Client: The target is a bacterial type II toxin-antitoxin system toxin of the RelE/ParE family.

Target sequence: MPYEIILAPEAVEDLRGLRADVRQKVREAIETFLKYEPTKVSKSRIKRLRGMSRPQYRLRVDEIRVFYDVTDETVEILAIVPKLEAETWLAQEGEPDEGSSPSGNSERSI

Starting minibinder: VSESRSDRLRRRFLEHHLRLFAEYAPPEERERYAREVEEARRNGATSETQWRLADEAFDAIAAAERA

Folding the sequences together gives this model.
């Protein structure tokens, strides 16, 4: 059963900042990997962001990171940011779980 | 009746695109874009429709910035 993809306005503005060929790659990855199994964690492509209530997941598309939540039958795309900006974005816009440690330095690739 | 989280995002997406088209689209095309957004609202703003609207807005913005 396919999930419906929804783009937040902030994600649209993120896409606006990408070159057209990069936007197309991101679109293709979202449609390929998030439509049917958006919660299927993998080594490199889909990661569950532990300690975060929002965003729940991250999709890797080359040097781009797509942050998203999964609800009922939808995938909500919240941000589409360069790898180099991903940790900053999470620190500024992410919503940690209440019990999460702020000193978590265990991830290498967001 | 309460609006679901997903329906709120669809509404925000559509309102955002109305603003983009009003600002960047050529005047002779603005009514057509507004009608496209209204049609998408009635259809629930499917994924395919969202990508189409985004691409049209990106094209309008690019054209306006070259002018």
């Amino acid at each position: 059963m396919p999930y419906e993809i929804i783009l937040a306005p902030e994600a649209v503005e993120d896409l606006r900042g990408l070159r057209a060929d990069v936007r197309q790659k991101v679109r293709e990855a979202i449609e390929t990997f998030l439509k049917y199994e958006p919660t299927k964690v993998s080594k490199s492509r889909i990661k569950r962001l532990r300690g975060m209530s929002r965003p729940q997941y991250r999709l890797r598309v080359d040097e781009i990171r797509v942050f998203y939540d999964v609800t009922d039958e939808t995938v909500e795309i919240l941000a589409i940011v360069p790898k180099l900006e991903a940790e900053t974005w999470l620190a500024q816009e992410g919503e940690p779980d209440e019990g999460s440690s702020p000193s978590g330095n265990s991830e290498r690739s967001i | 009746v309460s609006e679901s989280r997903s329906d709120r995002l669809r509404r925000r997406f559509l309102e955002h695109h109305l603003r983009l088209f009003a600002e960047y689209a050529p005047p002779e095309e603005r009514e057509r874009y507004a009608r496209e957004v209204e049609e998408a609202r009635r259809n629930g703003a499917t994924s395919e429709t969202q990508w189409r609207l985004a691409d049209e807005a990106f094209d309008a913005i690019a054209a306006a910035e070259r002018a």

Consultant: Every structure and outcome here is computed, and none is measured.

Client: What verdict would you give the binder edits His17 to Val, Tyr24 to Glu and Phe58 to Tyr? His17 touches target Val12, Tyr24 hydrogen-bonds to target Arg16, and Phe58 rests against target Val12, Leu15, Arg16 and Arg23.

Consultant: Unfavourable; predicted binding falls steeply. Glu24 forms a salt bridge with target Arg16, but Val17 only grazes target Val12, and Tyr58 loses target Val12 and Leu15. Reduced hydrophobic contact may outweigh the new charge pair.

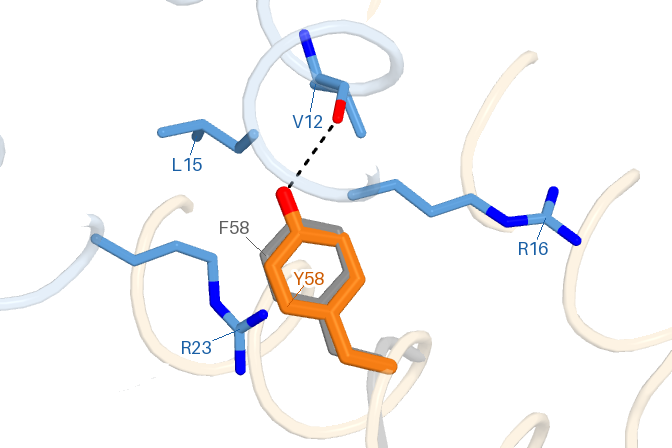
Phe58 to Tyr, with the old side chain gray, the new one orange, and target Val12, Leu15, Arg16 and Arg23 blue. Each close-up shows one of several predicted models, with close polar atoms joined by dashes; the text goes by what most predictions agree on, which may be fewer bonds.

Client: Are Arg5 to Met and Gln50 to Val harmful or helpful to the complex? In the first helix, Arg5 forms salt bridges with target Asp69 and Glu76. In the third, Gln50 hydrogen-bonds to the backbone of target Ile5 and Leu7.

Consultant: Very harmful in the prediction, which finds no reliable pose. Neither new side chain can supply those polar bonds, a plausible cause.

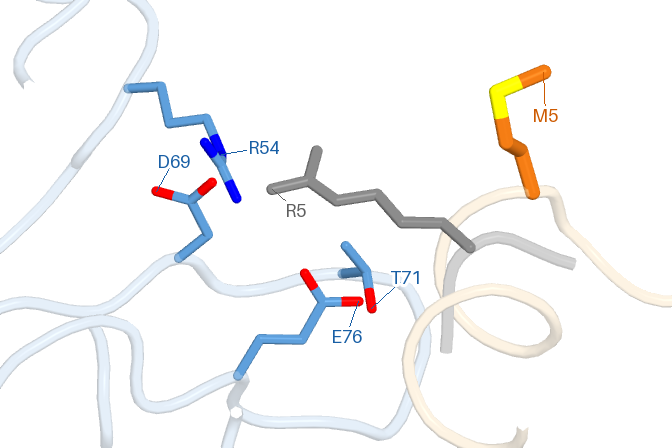
Arg5 to Met, overlaid on the earlier pose, near target Arg54, Asp69 and Glu76.

Client: Do Phe58 to Trp and Ile61 to Leu hurt or help? Both old residues lean on target Arg16, and Phe58 also covers target Val12, Leu15 and Arg23.

Consultant: They hurt, apparently; the predicted loss is clear. Leu61 keeps its contact, but Trp58 misses target Val12, and binder Tyr24 loses its hydrogen bond. The larger ring may crowd this patch.

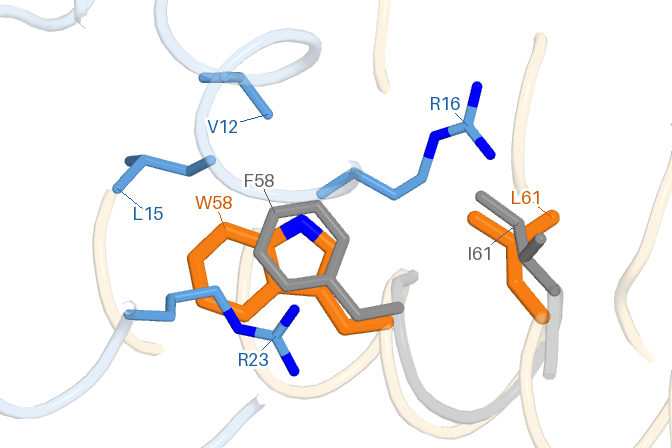
Phe58 to Trp and Ile61 to Leu, beside target Val12, Leu15, Arg16 and Arg23.

Client: If the baseline acquires Ser47 to Thr and Ala54 to Thr, which way does binding move? Ser47 hydrogen-bonds to Glu4 and Ile5 on a target strand; Ala54 has no lasting contact.

Consultant: Upward, most likely; the predicted gain is clear, and both edits enter the baseline. Thr47 preserves the hydrogen bonds, while Thr54 brushes target Leu7 and Val12. The added bulk may fill the interface better, though neither edit can take sole credit.

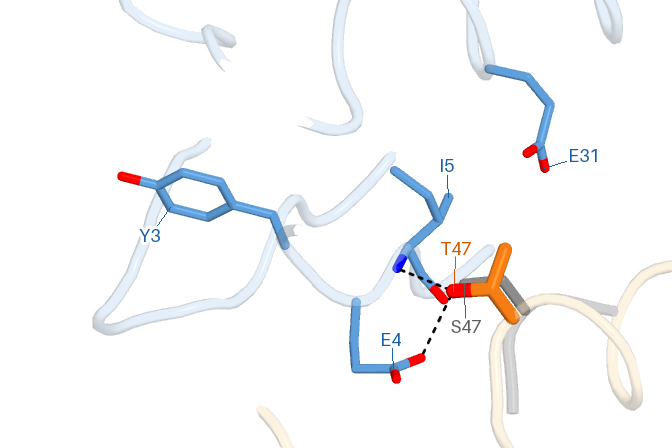
Ser47 to Thr, beside target Glu4 and Ile5.

Client: What happens if we go with Arg10 to Trp and Thr47 to Glu? Arg10 lies on target Ile6, and Thr47 bonds to target Glu4 and Ile5.

Consultant: Predicted binding gets much weaker. Trp10 hydrogen-bonds to target Glu4 and Glu47 pairs with target Lys35, but position 47 loses target Glu4, and binder Arg5 loses its bridge to target Asp69. An acid may sit poorly beside the target's own.

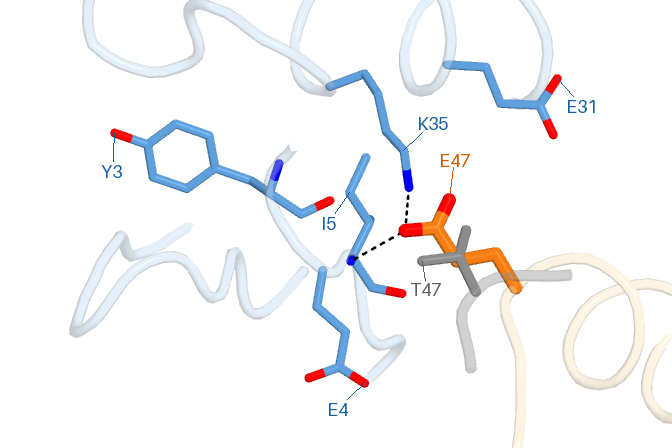
Thr47 to Glu, near target Glu4, Ile5 and Lys35.

Client: Are Arg5 to Asp, Leu9 to Gln and Arg10 to Ser predicted to strengthen or weaken binding? Arg5 pairs with target Asp69 and Glu76, Leu9 touches target Ile6, Ala8 and Glu76, and Arg10 touches target Ile6.

Consultant: To weaken it greatly. Gln9 hydrogen-bonds to target Glu76, but Asp5 makes no stable contact and Ser10 scarcely reaches target Ile6. Facing two acids with another probably contributes.

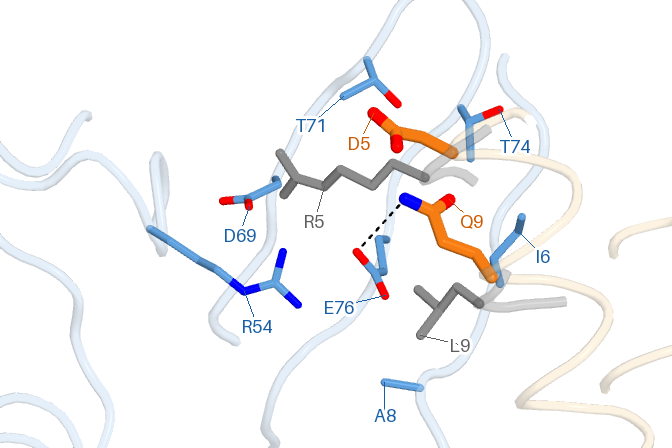
Leu9 to Gln and Arg5 to Asp, near target Ile6, Ala8, Asp69 and Glu76.

Client: What is your verdict on Arg10 to Leu, Arg12 to Tyr and Ile61 to Glu? Arg10 contacts target Ile6, Arg12 contacts target Pro9 and pairs with target Glu10, and Ile61 meets target Arg16.

Consultant: Strongly unfavourable for predicted binding. Glu61 gains a salt bridge to target Arg16, but Tyr12 keeps only target Pro9, and Leu10 hardly touches target Ile6. Removing two positive charges near target acids may cost more than the new bridge repays.

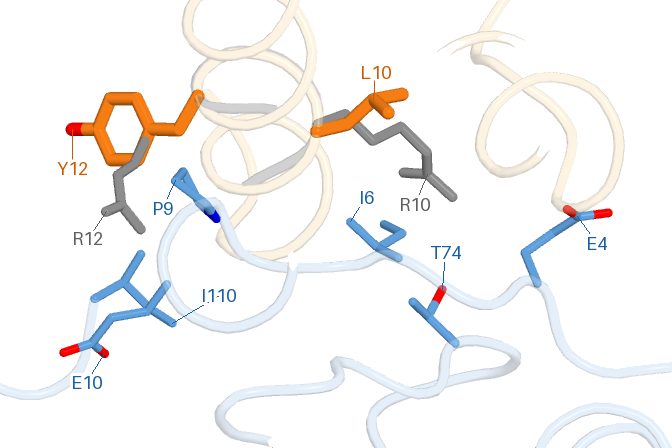
Arg12 to Tyr and Arg10 to Leu, near target Glu4, Ile6, Pro9 and Glu10.

Client: Would Ser6 to Ala and His17 to Tyr harm or help the complex? Ser6 hydrogen-bonds to target Thr71 and Glu76; His17 sits against target Val12.

Consultant: They harm it badly, as modelled. Ala6 has no hydroxyl for those bonds. Tyr17 still meets target Val12, but binder Phe13 loses that contact, so disturbed packing may add to the damage.

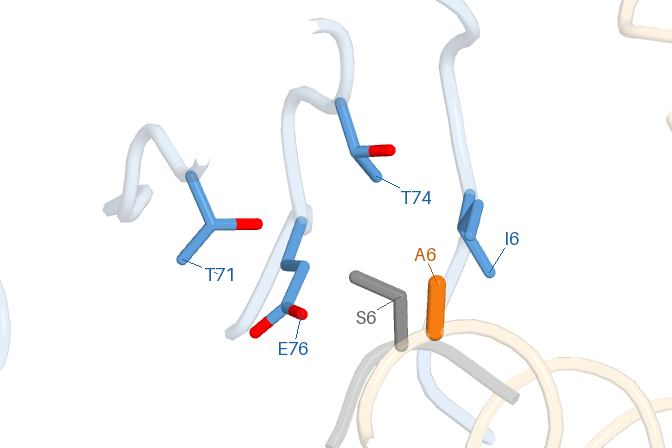
Ser6 to Ala, beside target Ile6, Thr71, Thr74 and Glu76.

Client: Are Phe13 to Met and Phe58 to Asn harmful or helpful? Phe13 covers target Leu7 and Val12, and Phe58 spans target Val12, Leu15, Arg16 and Arg23.

Consultant: Harmful, apparently, with a large predicted loss. Met13 retains only target Leu7, and Asn58 only target Arg23. Both leave target Val12, suggesting that the rings supply useful nonpolar coverage.

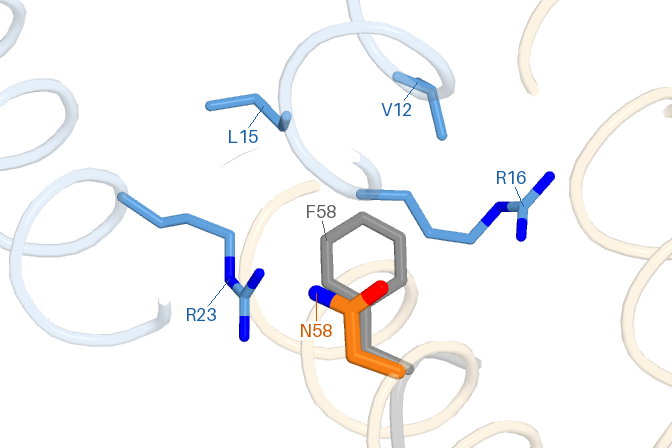
Phe58 to Asn, beside target Val12, Leu15, Arg16 and Arg23.

Client: Suppose the baseline takes Arg5 to Trp and Tyr24 to Val. Arg5 bridges target Asp69 and Glu76 close to the like-charged target Arg54, and Tyr24 bonds to target Arg16. Where does binding go?

Consultant: Far downward, the prediction says. Trp5 lies against target Arg54 and hydrogen-bonds to target Glu76, while Val24 falls out of contact. Any relief from repulsion seems too small to replace the lost bonds.

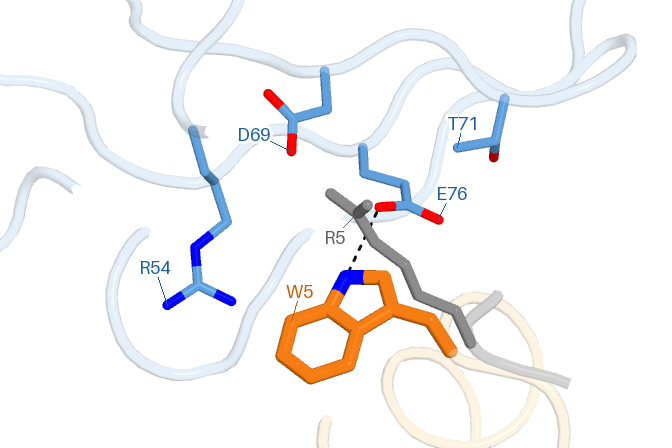
Arg5 to Trp, near target Arg54, Asp69 and Glu76.

Client: What happens with Arg12 to Tyr and Ile61 to Asp? Arg12 engages target Pro9 and Glu10, and Ile61 rests on target Arg16.

Consultant: Predicted binding gets far weaker, and the pose is too uncertain to read contacts from. Tyrosine cannot form the salt bridge, and aspartate offers little nonpolar surface; either could matter.

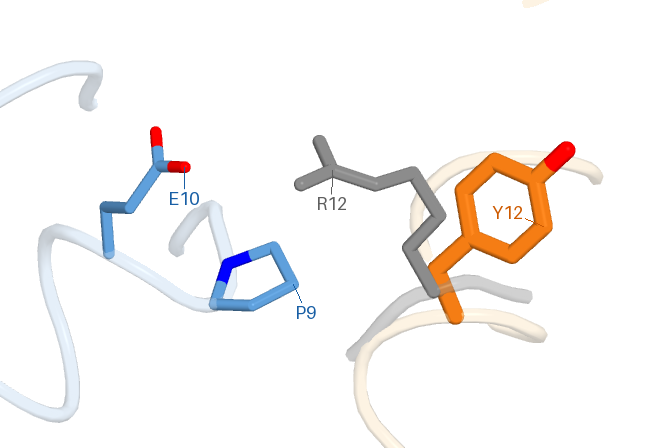
Arg12 to Tyr, with target Pro9 and Glu10.

Client: Should Arg5 to Lys and Asp55 to Glu strengthen or weaken binding? Arg5 pairs with target Asp69 and Glu76, and Asp55 with target Arg27.

Consultant: Neither; predicted binding stays about the same, so the baseline stands. All those salt bridges survive, which suggests that charge matters more here than exact shape.

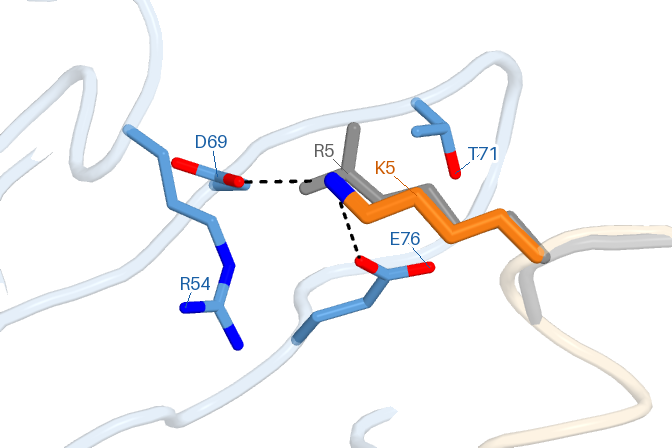
Arg5 to Lys, near target Arg54, Asp69 and Glu76.

Client: How would you judge Leu9 to Ala and Trp51 to Gln? Leu9 touches target Ile6, Ala8 and Glu76. Trp51 nestles among target Leu7, Leu15, Arg27 and Ile30 and hydrogen-bonds to target Glu31.

Consultant: Unfavourable; predicted binding drops sharply and the binder shifts position. Ala9 loses target Ala8, and Gln51 merely skims target Tyr3 and Lys35. The indole probably serves as an anchor, combining a broad hydrophobic face with a hydrogen-bond donor.

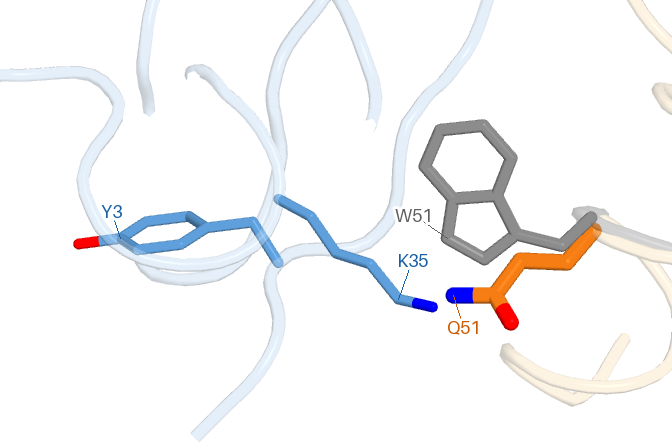
Trp51 to Gln, with the old binder overlaid on the new pose, near target Tyr3 and Lys35.

Client: Does the complex gain or suffer from Gln50 to Leu and Phe58 to Leu? Gln50 bonds to the backbone of target Ile5 and Leu7; Phe58 contacts target Val12, Leu15, Arg16 and Arg23.

Consultant: It suffers heavily in the prediction. Leu50 has only a faint contact with target Ile5, and Leu58 misses target Val12. Burying the strand's backbone without a hydrogen-bond partner is probably costly.

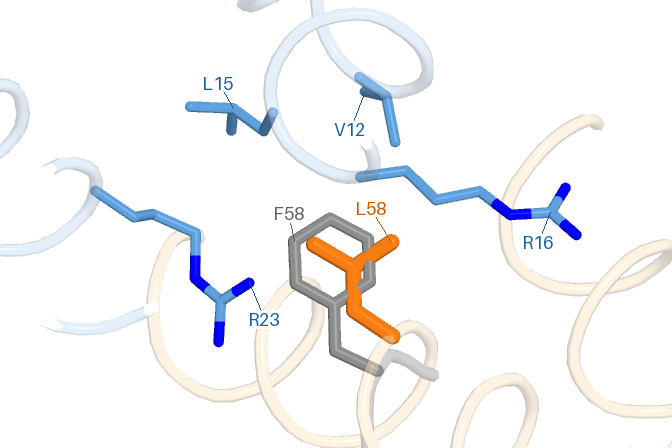
Phe58 to Leu, beside target Val12, Leu15, Arg16 and Arg23.

Client: Harmful or helpful: Arg12 to Lys with Phe58 to Trp? Arg12 touches target Pro9 and pairs with target Glu10, while Phe58 occupies the patch around target Val12 and Leu15.

Consultant: Very harmful, going by the prediction. Lys12 keeps its charge yet loses the salt bridge, perhaps through shorter reach. Trp58 again misses target Val12, and binder Tyr24 again loses its bond to target Arg16.

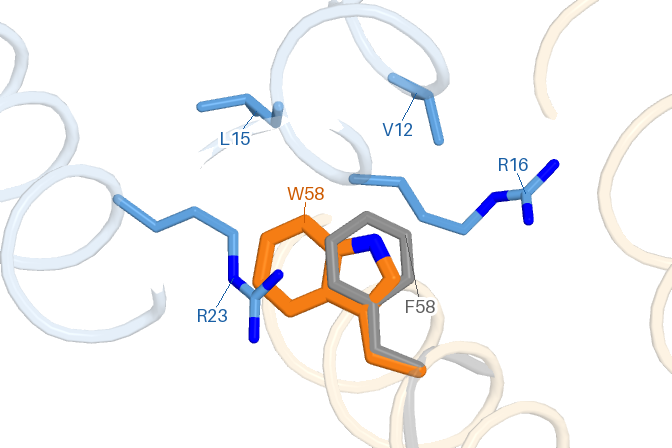
Phe58 to Trp, beside target Val12, Leu15, Arg16 and Arg23.

Client: Which direction would binding take with Leu9 to Asn, Thr46 to Asn and Gln50 to Leu? Leu9 meets target Ile6, Ala8 and Glu76, Thr46 grazes target Glu4 from a loop, and Gln50 bonds to the target's backbone.

Consultant: Steeply downward, most likely; no dependable pose is predicted. A polar residue at a nonpolar contact, together with the reverse swap at position 50, may explain it.

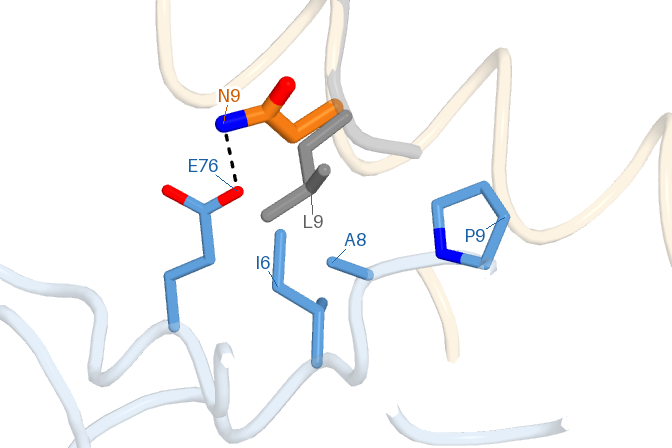
Leu9 to Asn, with target Ile6, Ala8, Pro9 and Glu76.

Client: What if we go with Gln50 to Glu and Asp55 to Asn? Gln50 bonds to the backbone of target Ile5 and Leu7, and Asp55 pairs with target Arg27.

Consultant: Predicted binding weakens greatly, with no trustworthy pose. Although the shapes hardly change, glutamate cannot donate a hydrogen bond as the amide does, and asparagine lacks the charge for a salt bridge. Both may contribute.

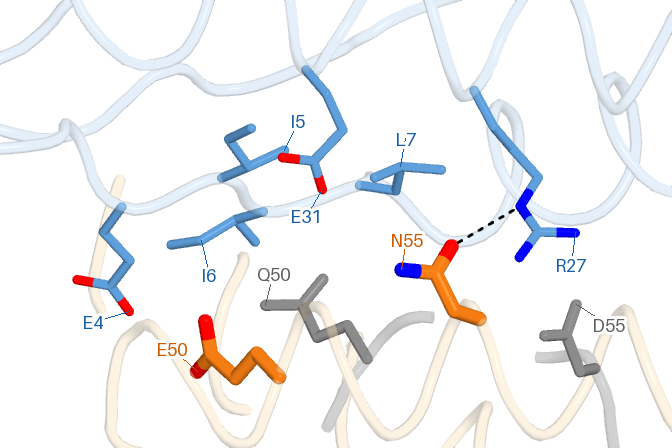
Gln50 to Glu and Asp55 to Asn, with target Ile5, Leu7 and Arg27.

Client: Are Arg10 to Lys, His17 to Ile and Ala67 to Gln expected to strengthen or weaken binding? Arg10 touches target Ile6, His17 touches target Val12, and the terminal Ala67 has no regular contact.

Consultant: They are predicted to strengthen it clearly, and all three join the baseline. Lys10 keeps target Ile6 and pairs with target Glu4, Ile17 only brushes target Val12, and Gln67 stays clear. Binder Ser6 switches its hydrogen bonding to target Thr74, and binder Thr47 loses its backbone bond to target Glu4. The new salt bridge may help, but Arg10 forms one in several poorer designs, so the contacts don't fully explain the gain.

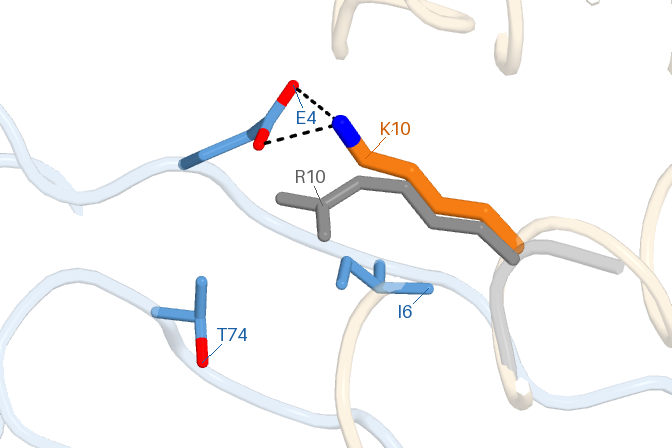
Arg10 to Lys, near target Glu4, Ile6 and Thr74.

Client: Which design is best overall?

Consultant: That one, which is predicted to bind far better than the start, in a confidently modelled pose. It carries Arg10 to Lys, His17 to Ile, Ser47 to Thr, Ala54 to Thr and Ala67 to Gln.

Final sequence: VSESRSDRLKRRFLEHILRLFAEYAPPEERERYAREVEEARRNGATTETQWRLTDEAFDAIAAAERQ

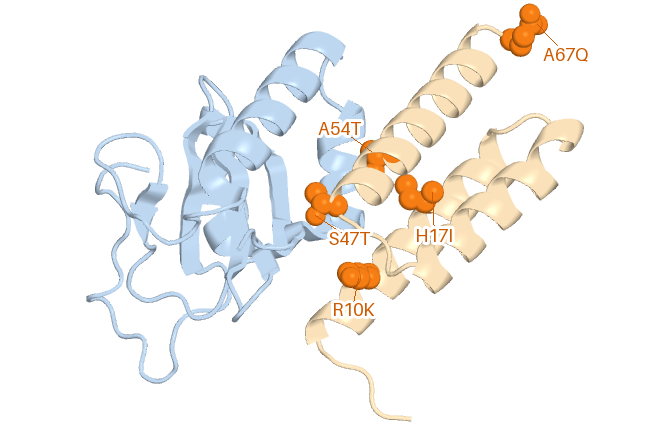
The final complex, with the target pale blue, the binder pale orange and side chains that differ from the start as orange spheres.

Client: So what does this target want from a binder?

Consultant: The predictions favour a hydrophobic centre of binder Leu9, Phe13, Trp51 and Phe58, covering target Ile6, Leu7, Val12, Leu15 and Ile30. Every replacement tried at position 58 loses target Val12. Along the target's strand, they favour a small hydroxyl residue at binder position 47 and the amide of Gln50, with Thr54 nearby.

Around that centre, they favour Arg or Lys at binder position 5 for target Asp69 and Glu76, Lys10 for target Glu4, Arg12 for target Glu10, and Asp or Glu at 55 for target Arg27. Binder Ser6 supplies a hydroxyl, Tyr24 and Ile61 hold target Arg16, and the unedited His16 bonds to target Glu13.

They argue against shrinking the hydrophobic anchors, enlarging Phe58, removing the paired charges, replacing Gln50, or putting acids at binder positions 5, 24, 47 and 61. Since the edits always come in groups, each single-position preference remains an inference.